Biochemist: The target is an Immunity protein 30 domain-containing protein from a Gammaproteobacteria bacterium: MREIKNIRNALWVGRFTKGERELFDECRMQIEKSSGNYKELMLFCMDCALKDIESGDHKMAAREIGVIHELPVYEEDFEEWDEAWFYKNQLSEYFDKNKNIDRVKRFIDILAKSQLQES

The starting minibinder has 93 residues: KKKKTKKEKKKKKFILFALNFLKDHAEVIIRIMKKLKKEADNGNPPDTDAIFKALKRILKNMIRILEKLLKMVDDPELKEIIEDFIEDLEKHL

Folding the sequences together gives this model.
């Protein structure tokens, strides 16, 4: 959903003007007309994002909108999953903008130590 | 002095991106579950059963991704970290 990605990216940098709100409302209408296992979750995430925007937490709103954008990742058949699939979802930028980078660095350091000891 | 293979470096990069993705998403999913419970407690629930079902399905799929990562890792310390992560997610099911 390209429109959801555009809203998420704007929120991440603290932007939610009239244009973003109009796009947000259009996306909500499209989701309300849809059917699927995640319709109610998507609408709830949008409501949570609006509340966080009202309180000034645009980055949390971006993360909540991100759930909607990333839902297809969790529906694919992982029996055939590989690293090419993971990179196709363009998740690399996600790590650069996330507050959790330090937690991931800890995992990275542990993995690197275990792999380098065999050199 | 031996250099690491291309396969090991590619595998490491994949594991690191997958772990970062899962950690960030799990934190958001758990936050959304808490907000849903708060709305239900305040008497203003949306379709709570459908939303909890969707959230639990997402957590189950995260666990399946972690189980695949566990098969790719040889380091006992990293295996324990992944196993602990699976256990923490299961507490929310």
């Amino acid at each position: 959903m390209r429109e959801i990605k555009n809203i998420r990216n704007a929120l991440w940098v603290g932007r939610f003007t009239k244009g973003e709100r109009e796009l947000f409302d259009e996306c909500r209408m499209q989701i309300e007309k849809s059917s699927g296992n995640y319709k109610e979750l998507m609408l709830f995430c949008m409501d949570c994002a609006l509340k966080d925007i009202e309180s000034g937490d645009h980055k949390m709103a971006a993360r909540e909108i991100g759930v909607i954008h990333e839902l297809p990742v969790y529906e694919e058949d992982f029996e055939e999953w590989d690293e090419a699939w993971f990179y196709k979802n363009q998740l690399s930028e996600y790590f650069d903008k996330n507050k959790n980078i330090d937690r991931v660095k800890r995992f990275i350091d542990i993995l690197a130590k275990s792999q380098l000891q065999e050199s | 002095k031996k250099k690491k293979t291309k396969k090991e470096k590619k595998k490491k990069k994949f594991i690191l991106f997958a772990l970062n993705f899962l950690k960030d998403h799990a934190e958001v999913i758990i936050r959304i579950m808490k907000k849903l419970k708060k709305e239900a407690d305040n008497g203003n629930p949306p379709d709570t059963d459908a939303i909890f079902k969707a959230l639990k399905r997402i957590l189950k799929n995260m666990i399946r991704i972690l189980e695949k990562l566990l098969k790719m890792v040889d380091d006992p310390e990293l295996k324990e970290i992944i196993e602990d992560f699976i256990e923490d997610l299961e507490k929310h099911l």

What does the site look like?

Structural biologist: It is mostly helical. The binder's first helix runs from the target's Phe86 and Phe95, past Glu70 and Arg63, to Phe44. Its second helix returns along the target's Leu41, Tyr38, Tyr74 and Trp81. All structures and effects here come from a computed assessment of the interface, not from measurement.

Biochemist: Each design alters the best binder so far, the parent sequence. What about phenylalanine 17 to valine, aspartate 24 to glutamine and isoleucine 32 to asparagine?

Structural biologist: In the first helix, Phe17 meets the target's Phe86, Tyr87 and Phe95, Asp24 hydrogen-bonds to its Tyr94, and Ile32 touches its Phe44. The predicted effect is strongly negative, with no reliable placement of the binder. Lost hydrophobic packing may contribute.

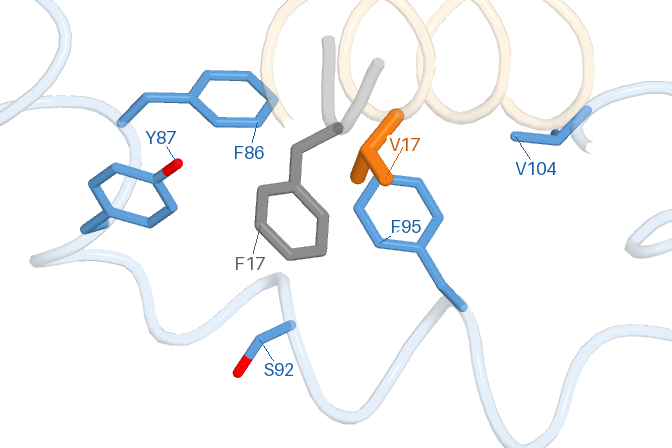
Phenylalanine 17 to valine is overlaid near target Phe86, Tyr87 and Phe95, with the old side chain gray, the new orange and target residues blue. The close-ups each come from a single predicted structure, whose polar contacts are dashed; only those that persist from model to model count as bonds in the text.

Biochemist: And leucine 19 to glutamate, glutamate 27 to threonine and alanine 54 to phenylalanine?

Structural biologist: Leu19 has no regular partner, Glu27 pairs with target Arg63, and Ala54 sits against target Tyr38 and Leu41. Together these are predicted to be very harmful, leaving the binding mode uncertain. A broken salt bridge or crowding at position 54 could be responsible.

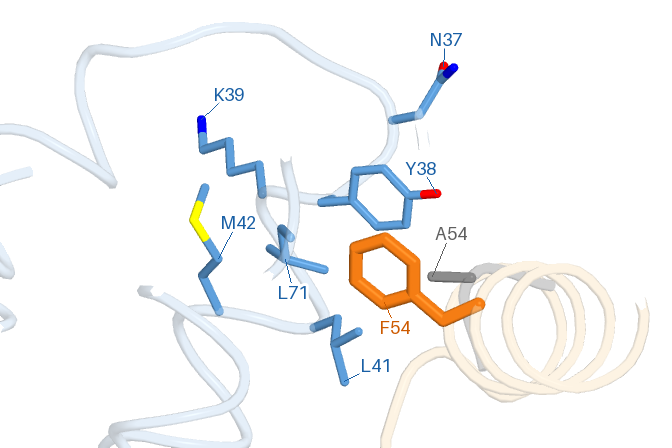
Alanine 54 to phenylalanine is overlaid beside target Tyr38 and Leu41.

Biochemist: What does glutamate 39 to tyrosine do?

Structural biologist: Glu39, late in the first helix, touches target Phe44 and forms a salt bridge with target Lys51. The predicted effect is positive, making this the parent sequence. Tyrosine keeps both partners, now hydrogen-bonding to the lysine, and its ring probably covers the phenylalanine better.

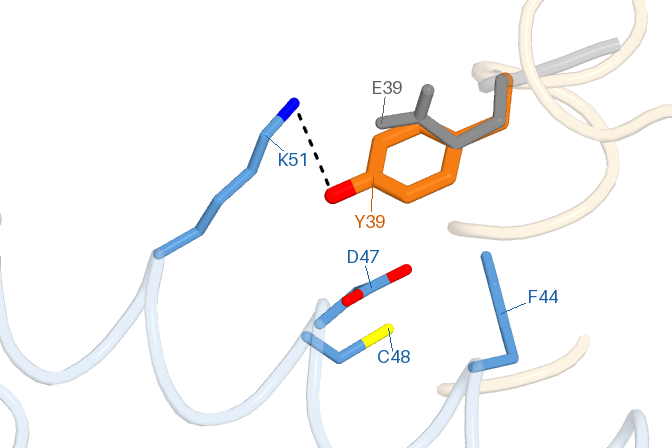
Glutamate 39 to tyrosine is overlaid near target Phe44 and Lys51.

Biochemist: How about arginine 64 to phenylalanine?

Structural biologist: Arg64, in the second helix, rests on target Phe78. The change is predicted to be very harmful, and no dependable complex emerges. The target loop there includes Asp77 and Glu79, so it may prefer a flexible, positive side chain.

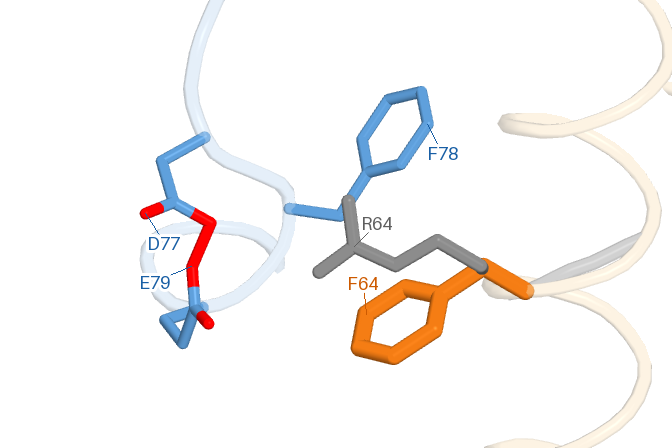
Arginine 64 to phenylalanine is overlaid beside target Asp77, Phe78 and Glu79.

Biochemist: And phenylalanine 14 to serine?

Structural biologist: Phe14, early in the first helix, lies against the target's Asp82, Glu83 and Phe86. Here the predicted effect is negative. Serine only grazes target Tyr87 and seems too small and polar to cover that surface.

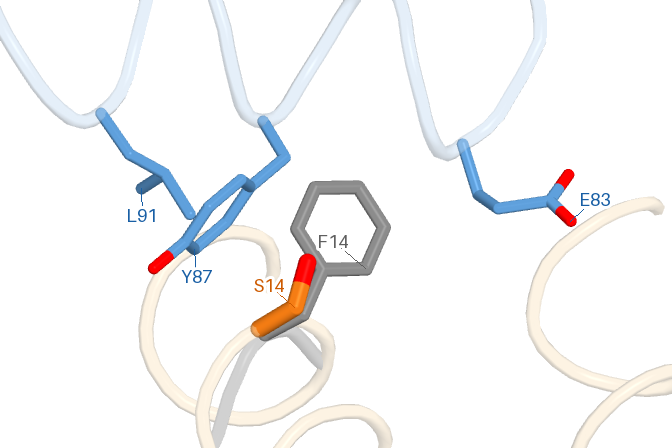
Phenylalanine 14 to serine is overlaid near target Glu83 and Tyr87.

Biochemist: What of phenylalanine 14 to glutamate, isoleucine 32 to tyrosine and isoleucine 58 to tyrosine?

Structural biologist: Phe14 has those same partners, Ile32 touches target Phe44 and Glu64, and Ile58 touches target Tyr38 and Tyr74. The predicted effect is sharply negative, with no trustworthy pose. Glutamate may be repelled by the acidic patch, and either tyrosine could be too bulky.

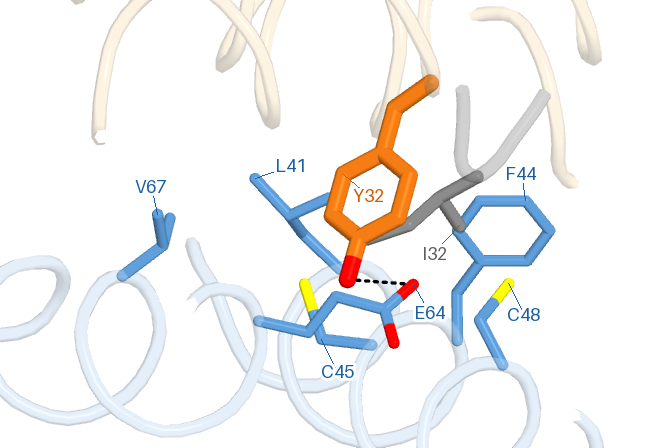
Isoleucine 32 to tyrosine is shown among target Phe44, Glu64 and Val67.

Biochemist: Take lysine 1 to serine, lysine 4 to leucine and asparagine 20 to valine.

Structural biologist: None of the old residues consistently reaches the target. The set is predicted to be helpful and joins the parent sequence. Ser1 and Leu4 remain uninvolved, while Val20 brushes target Phe95 and binder Asp24 gains packing against target Tyr94. Valine may suit those aromatic surroundings, though its effect is not isolated.

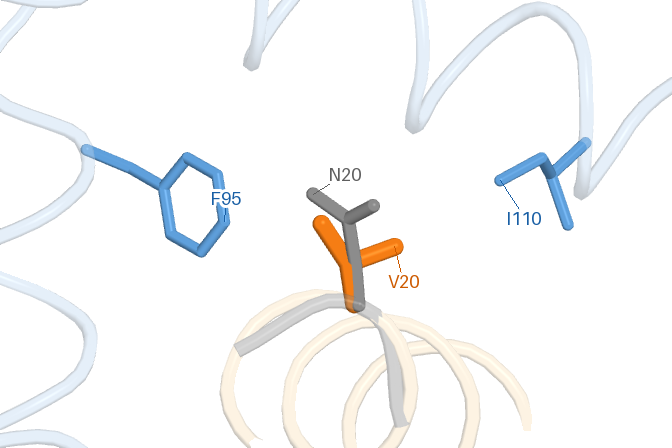
Asparagine 20 to valine is overlaid near target Phe95 and Ile110.

Biochemist: What about leucine 55 to glutamine, arginine 64 to glutamine and aspartate 75 to valine?

Structural biologist: Leu55 contacts target Leu41, Arg64 now pairs with target Asp77, and Asp75 is in a loop without a partner. This design has a strongly negative predicted effect. None of the replacements holds a contact, so losing both leucine packing and a salt bridge is a plausible cause.

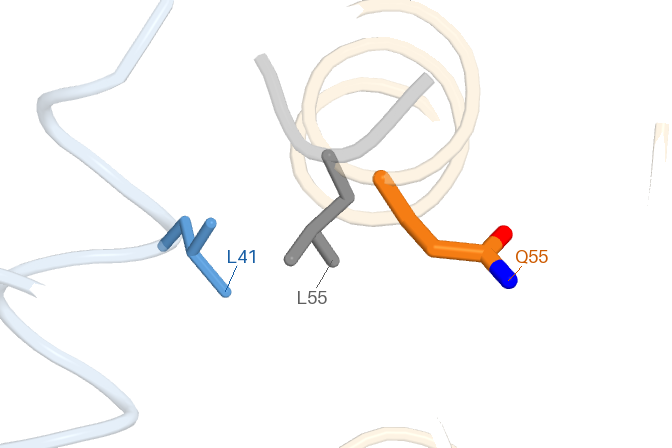
Leucine 55 to glutamine is shown beside target Leu41.

Biochemist: And phenylalanine 17 to methionine, alanine 18 to methionine, leucine 36 to alanine and methionine 72 to lysine?

Structural biologist: Phe17 now meets target Leu91, Phe95 and Phe107. Ala18 touches target Phe86, Leu36 touches target Phe44, and Met72 has no lasting contact. The predicted effect is positive, and all four are carried forward. Met17 lies on the target's Phe86 and Phe95, Met18 spans its Trp81, Phe86 and Leu91, Ala36 keeps its Phe44, and Lys72 reaches its Trp81. Flexible methionines may fill this hydrophobic patch better, but the credit belongs to the group.

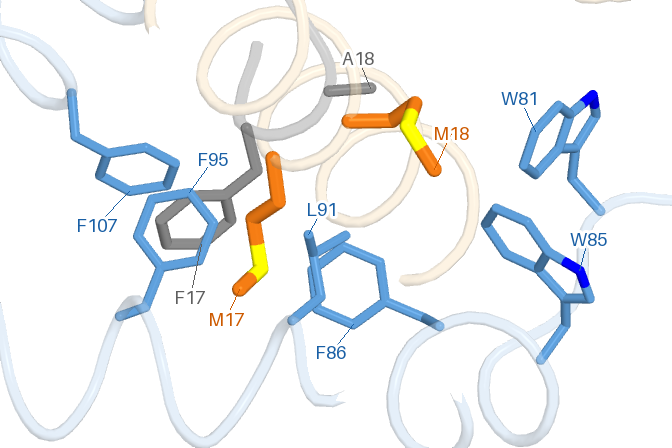
Phenylalanine 17 to methionine and alanine 18 to methionine are shown with target Trp81, Phe86, Leu91 and Phe95.

Biochemist: How do lysine 2 to glutamate, leucine 16 to phenylalanine, valine 20 to isoleucine and alanine 50 to isoleucine fare?

Structural biologist: Lys2 lacks a steady partner. Leu16 touches the target's Leu111, Val20 its Phe95 and Phe107, and Ala50 its Glu40. The combination is predicted to be very harmful, and the binder cannot be placed with confidence. Enlarging three contact residues at once may overfill the interface.

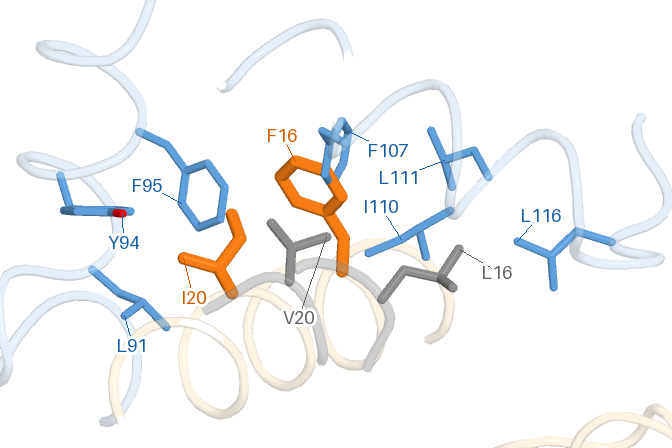
Leucine 16 to phenylalanine and valine 20 to isoleucine are overlaid near target Phe95, Phe107 and Leu111.

Biochemist: And methionine 62 to arginine?

Structural biologist: Met62, in the second helix, leans on target Tyr74. Replacing it is predicted to be harmful. Arginine hardly reaches that ring, the binder shifts, and its Phe14 loses target Trp81 and Phe86. An uncharged side chain probably seats the helix better.

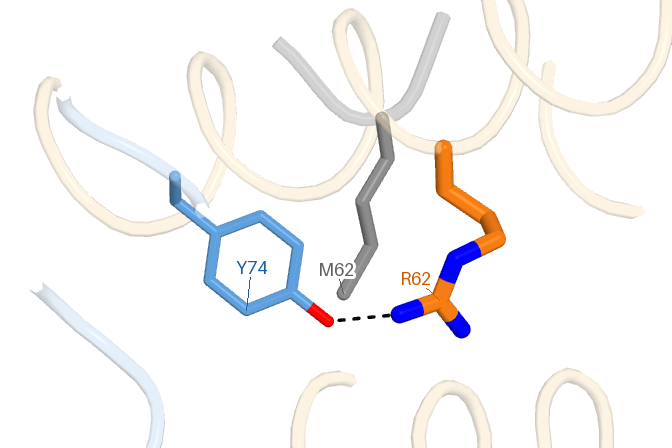
Methionine 62 to arginine is shown beside target Tyr74.

Biochemist: What happens with alanine 54 to arginine?

Structural biologist: Ala54, in the same helix, still adjoins target Tyr38 and Leu41. The predicted effect is negative. Arginine adds a hydrogen bond to the backbone of target Asn37 and a salt bridge to target Glu76, yet binder Phe14, Val20 and Arg57 each lose packing. A large residue here may disturb the wider fit.

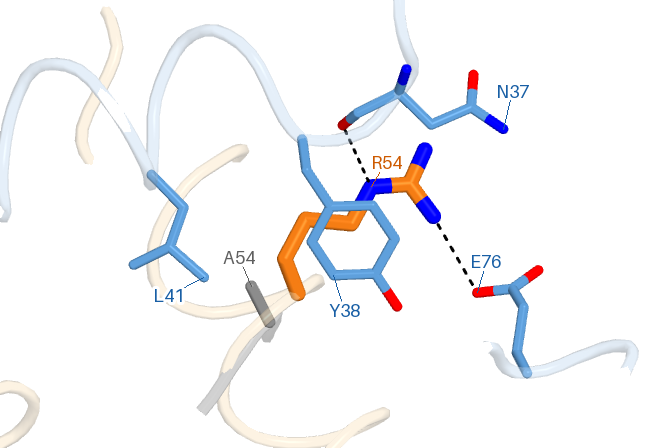
Alanine 54 to arginine is shown with target Asn37, Tyr38, Leu41 and Glu76.

Biochemist: Consider lysine 3 to glutamate, alanine 36 to tyrosine, isoleucine 51 to alanine and alanine 54 to lysine.

Structural biologist: Lys3 makes no regular contact. Ala36 touches the target's Phe44, Ile51 its Glu40, Leu41 and Phe44, and Ala54 its Tyr38 and Leu41. These are predicted to be very harmful, yielding no convincing arrangement. Shrinking Ile51 may leave a hollow while the larger replacements crowd the same patch.

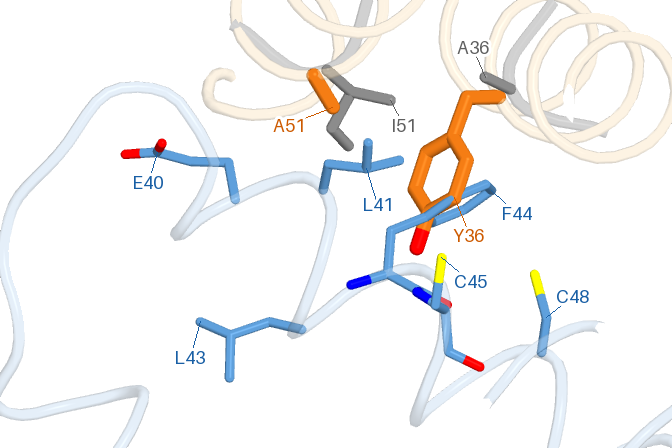
Alanine 36 to tyrosine and isoleucine 51 to alanine are overlaid near target Glu40, Leu41 and Phe44.

Biochemist: And lysine 68 to isoleucine?

Structural biologist: Lys68, in the second helix, hydrogen-bonds to the backbone of target Phe78. The predicted effect is strongly negative, and the pose becomes unreliable. Isoleucine's side chain cannot donate that bond or complement the acidic loop, which likely explains the loss.

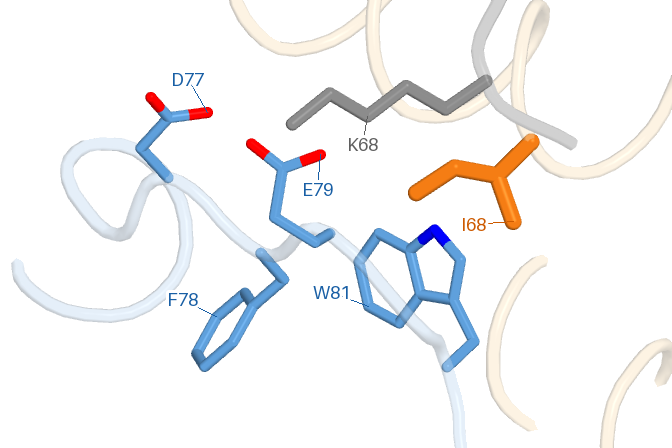
Lysine 68 to isoleucine is overlaid beside target Asp77, Phe78 and Trp81.

Biochemist: What about lysine 10 to histidine, methionine 18 to aspartate and glutamate 27 to valine?

Structural biologist: Lys10 skims the target's Glu83, Met18 covers its Trp81, Phe86 and Leu91, and Glu27 pairs with its Arg63. The trio is predicted to be very harmful. The binder moves, His10 and Val27 hold no contacts, and Asp18 only grazes target Phe86 and Leu91. A charge in that hydrophobic patch and the missing salt bridge could both matter.

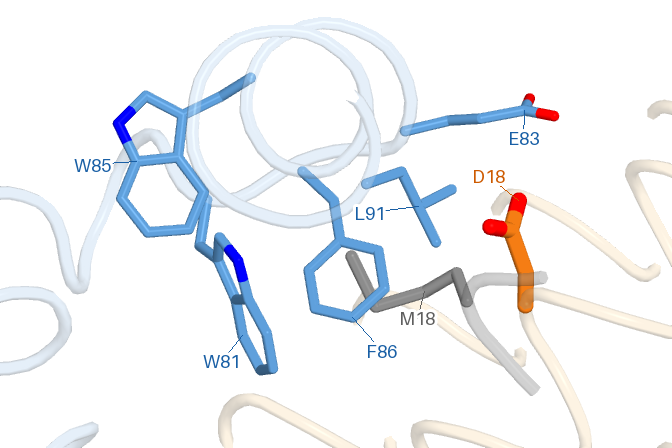
Methionine 18 to aspartate is shown among target Trp81, Phe86 and Leu91.

Biochemist: And phenylalanine 14 to leucine, phenylalanine 21 to tryptophan, arginine 64 to lysine and isoleucine 81 to leucine?

Structural biologist: Phe14 touches the target's Trp81, Asp82 and Phe86, Phe21 its Glu70, Leu91 and Tyr94, and Arg64 its Asp77. Ile81, in the third helix, has no steady partner. These changes are predicted to be harmless but bring no gain, so the parent sequence stays. Leu14 meets target Glu83 and Tyr87, Lys64 meets target Phe78, and Trp21 extends to target Tyr74, Phe86 and Gln90. Preserving each residue's chemical character probably explains the tolerance.

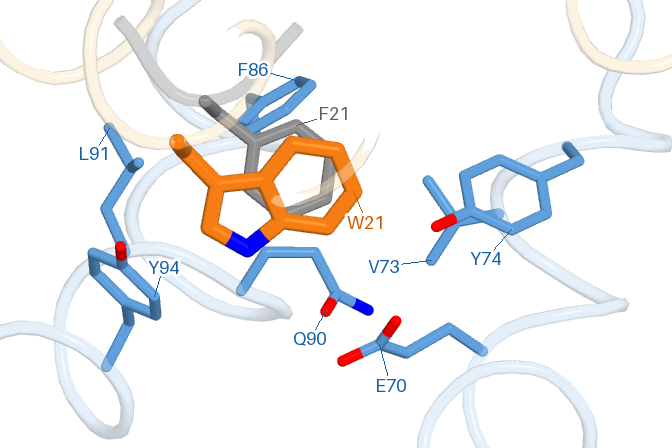
Phenylalanine 21 to tryptophan is shown with target Tyr74, Phe86, Gln90, Leu91 and Tyr94.

Biochemist: What does histidine 25 to lysine do?

Structural biologist: His25, midway along the first helix, hydrogen-bonds to target Glu70 and touches target Tyr94. The change is predicted to be helpful and enters the parent sequence. Lysine forms a salt bridge with that glutamate, and its full positive charge likely suits it better than a mostly neutral histidine.

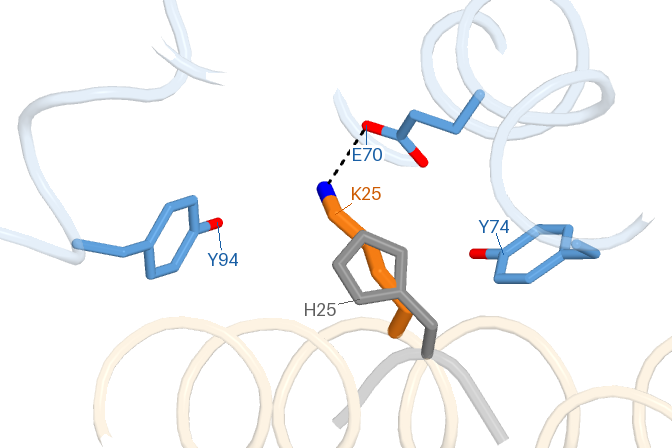
Histidine 25 to lysine is shown near target Glu70, Tyr74 and Tyr94.

Biochemist: How about lysine 13 to alanine, lysine 25 to glutamate, lysine 72 to glutamate and glutamate 77 to isoleucine?

Structural biologist: Lys13 lightly contacts the target's Asp96 and Lys99, Lys25 pairs with its Glu70, and Lys72 rests on its Trp81. Binder Glu77 has no consistent contact. The predicted effect is strongly negative, with no credible pose. Repulsion between Glu25 and target Glu70 is one possible contributor.

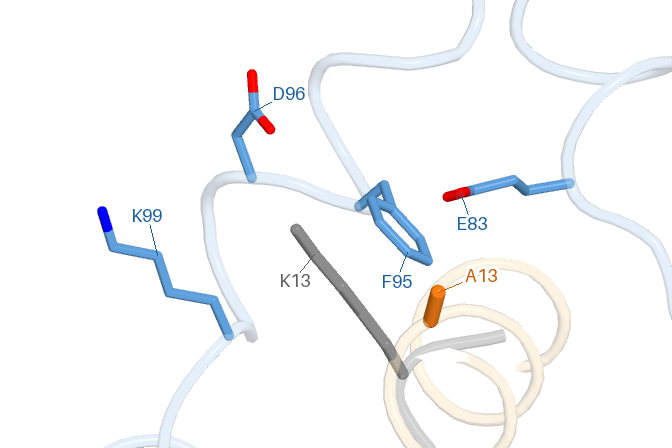
Lysine 13 to alanine is overlaid near target Asp96 and Lys99.

Biochemist: Which design comes out best overall?

Structural biologist: The one that introduces Lys25, which is predicted to be far better than the start. It also carries Ser1, Leu4, Met17, Met18, Val20, Ala36, Tyr39 and Lys72: SKKLTKKEKKKKKFILMMLVFLKDKAEVIIRIMKKAKKYADNGNPPDTDAIFKALKRILKNMIRILEKLLKKVDDPELKEIIEDFIEDLEKHL

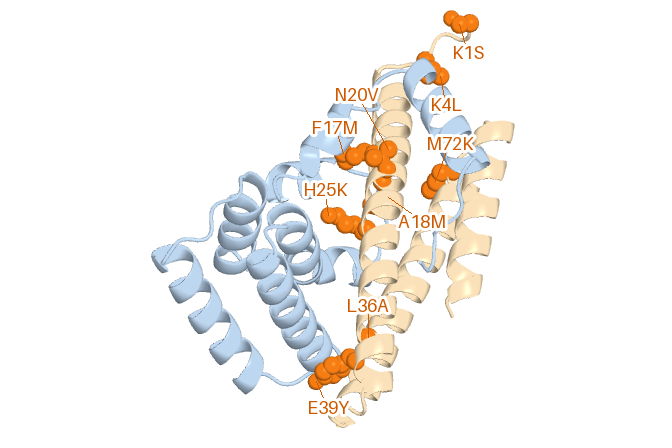
The final complex shows the target in pale blue and the binder in pale orange, with side chains that differ from the start as orange spheres.

Biochemist: So what does this target want from a binder?

Structural biologist: The predictions favor two hydrophobic contact areas with matched charges between them. Binder positions 14, 17, 18, 20 and 21 suit nonpolar side chains against the patch around target Phe86 and Phe95. Around target Leu41 and Phe44, the favored binder has Tyr39, aliphatic residues at 32, 51 and 55, and a small Ala54.

Between those areas, the predictions favor Lys25 facing target Glu70, Met62 on target Tyr74 and probably Glu27 facing target Arg63. Positive side chains at binder positions 64 and 68 suit the loop around target Asp77.

They disfavor serine at 14, bulk at 54, arginine at 62 and hydrophobic replacements at 64 or 68. Acids at 14, 18 or 25 also look worth avoiding, although that evidence, like much of the case for the nonpolar positions, comes from combined changes.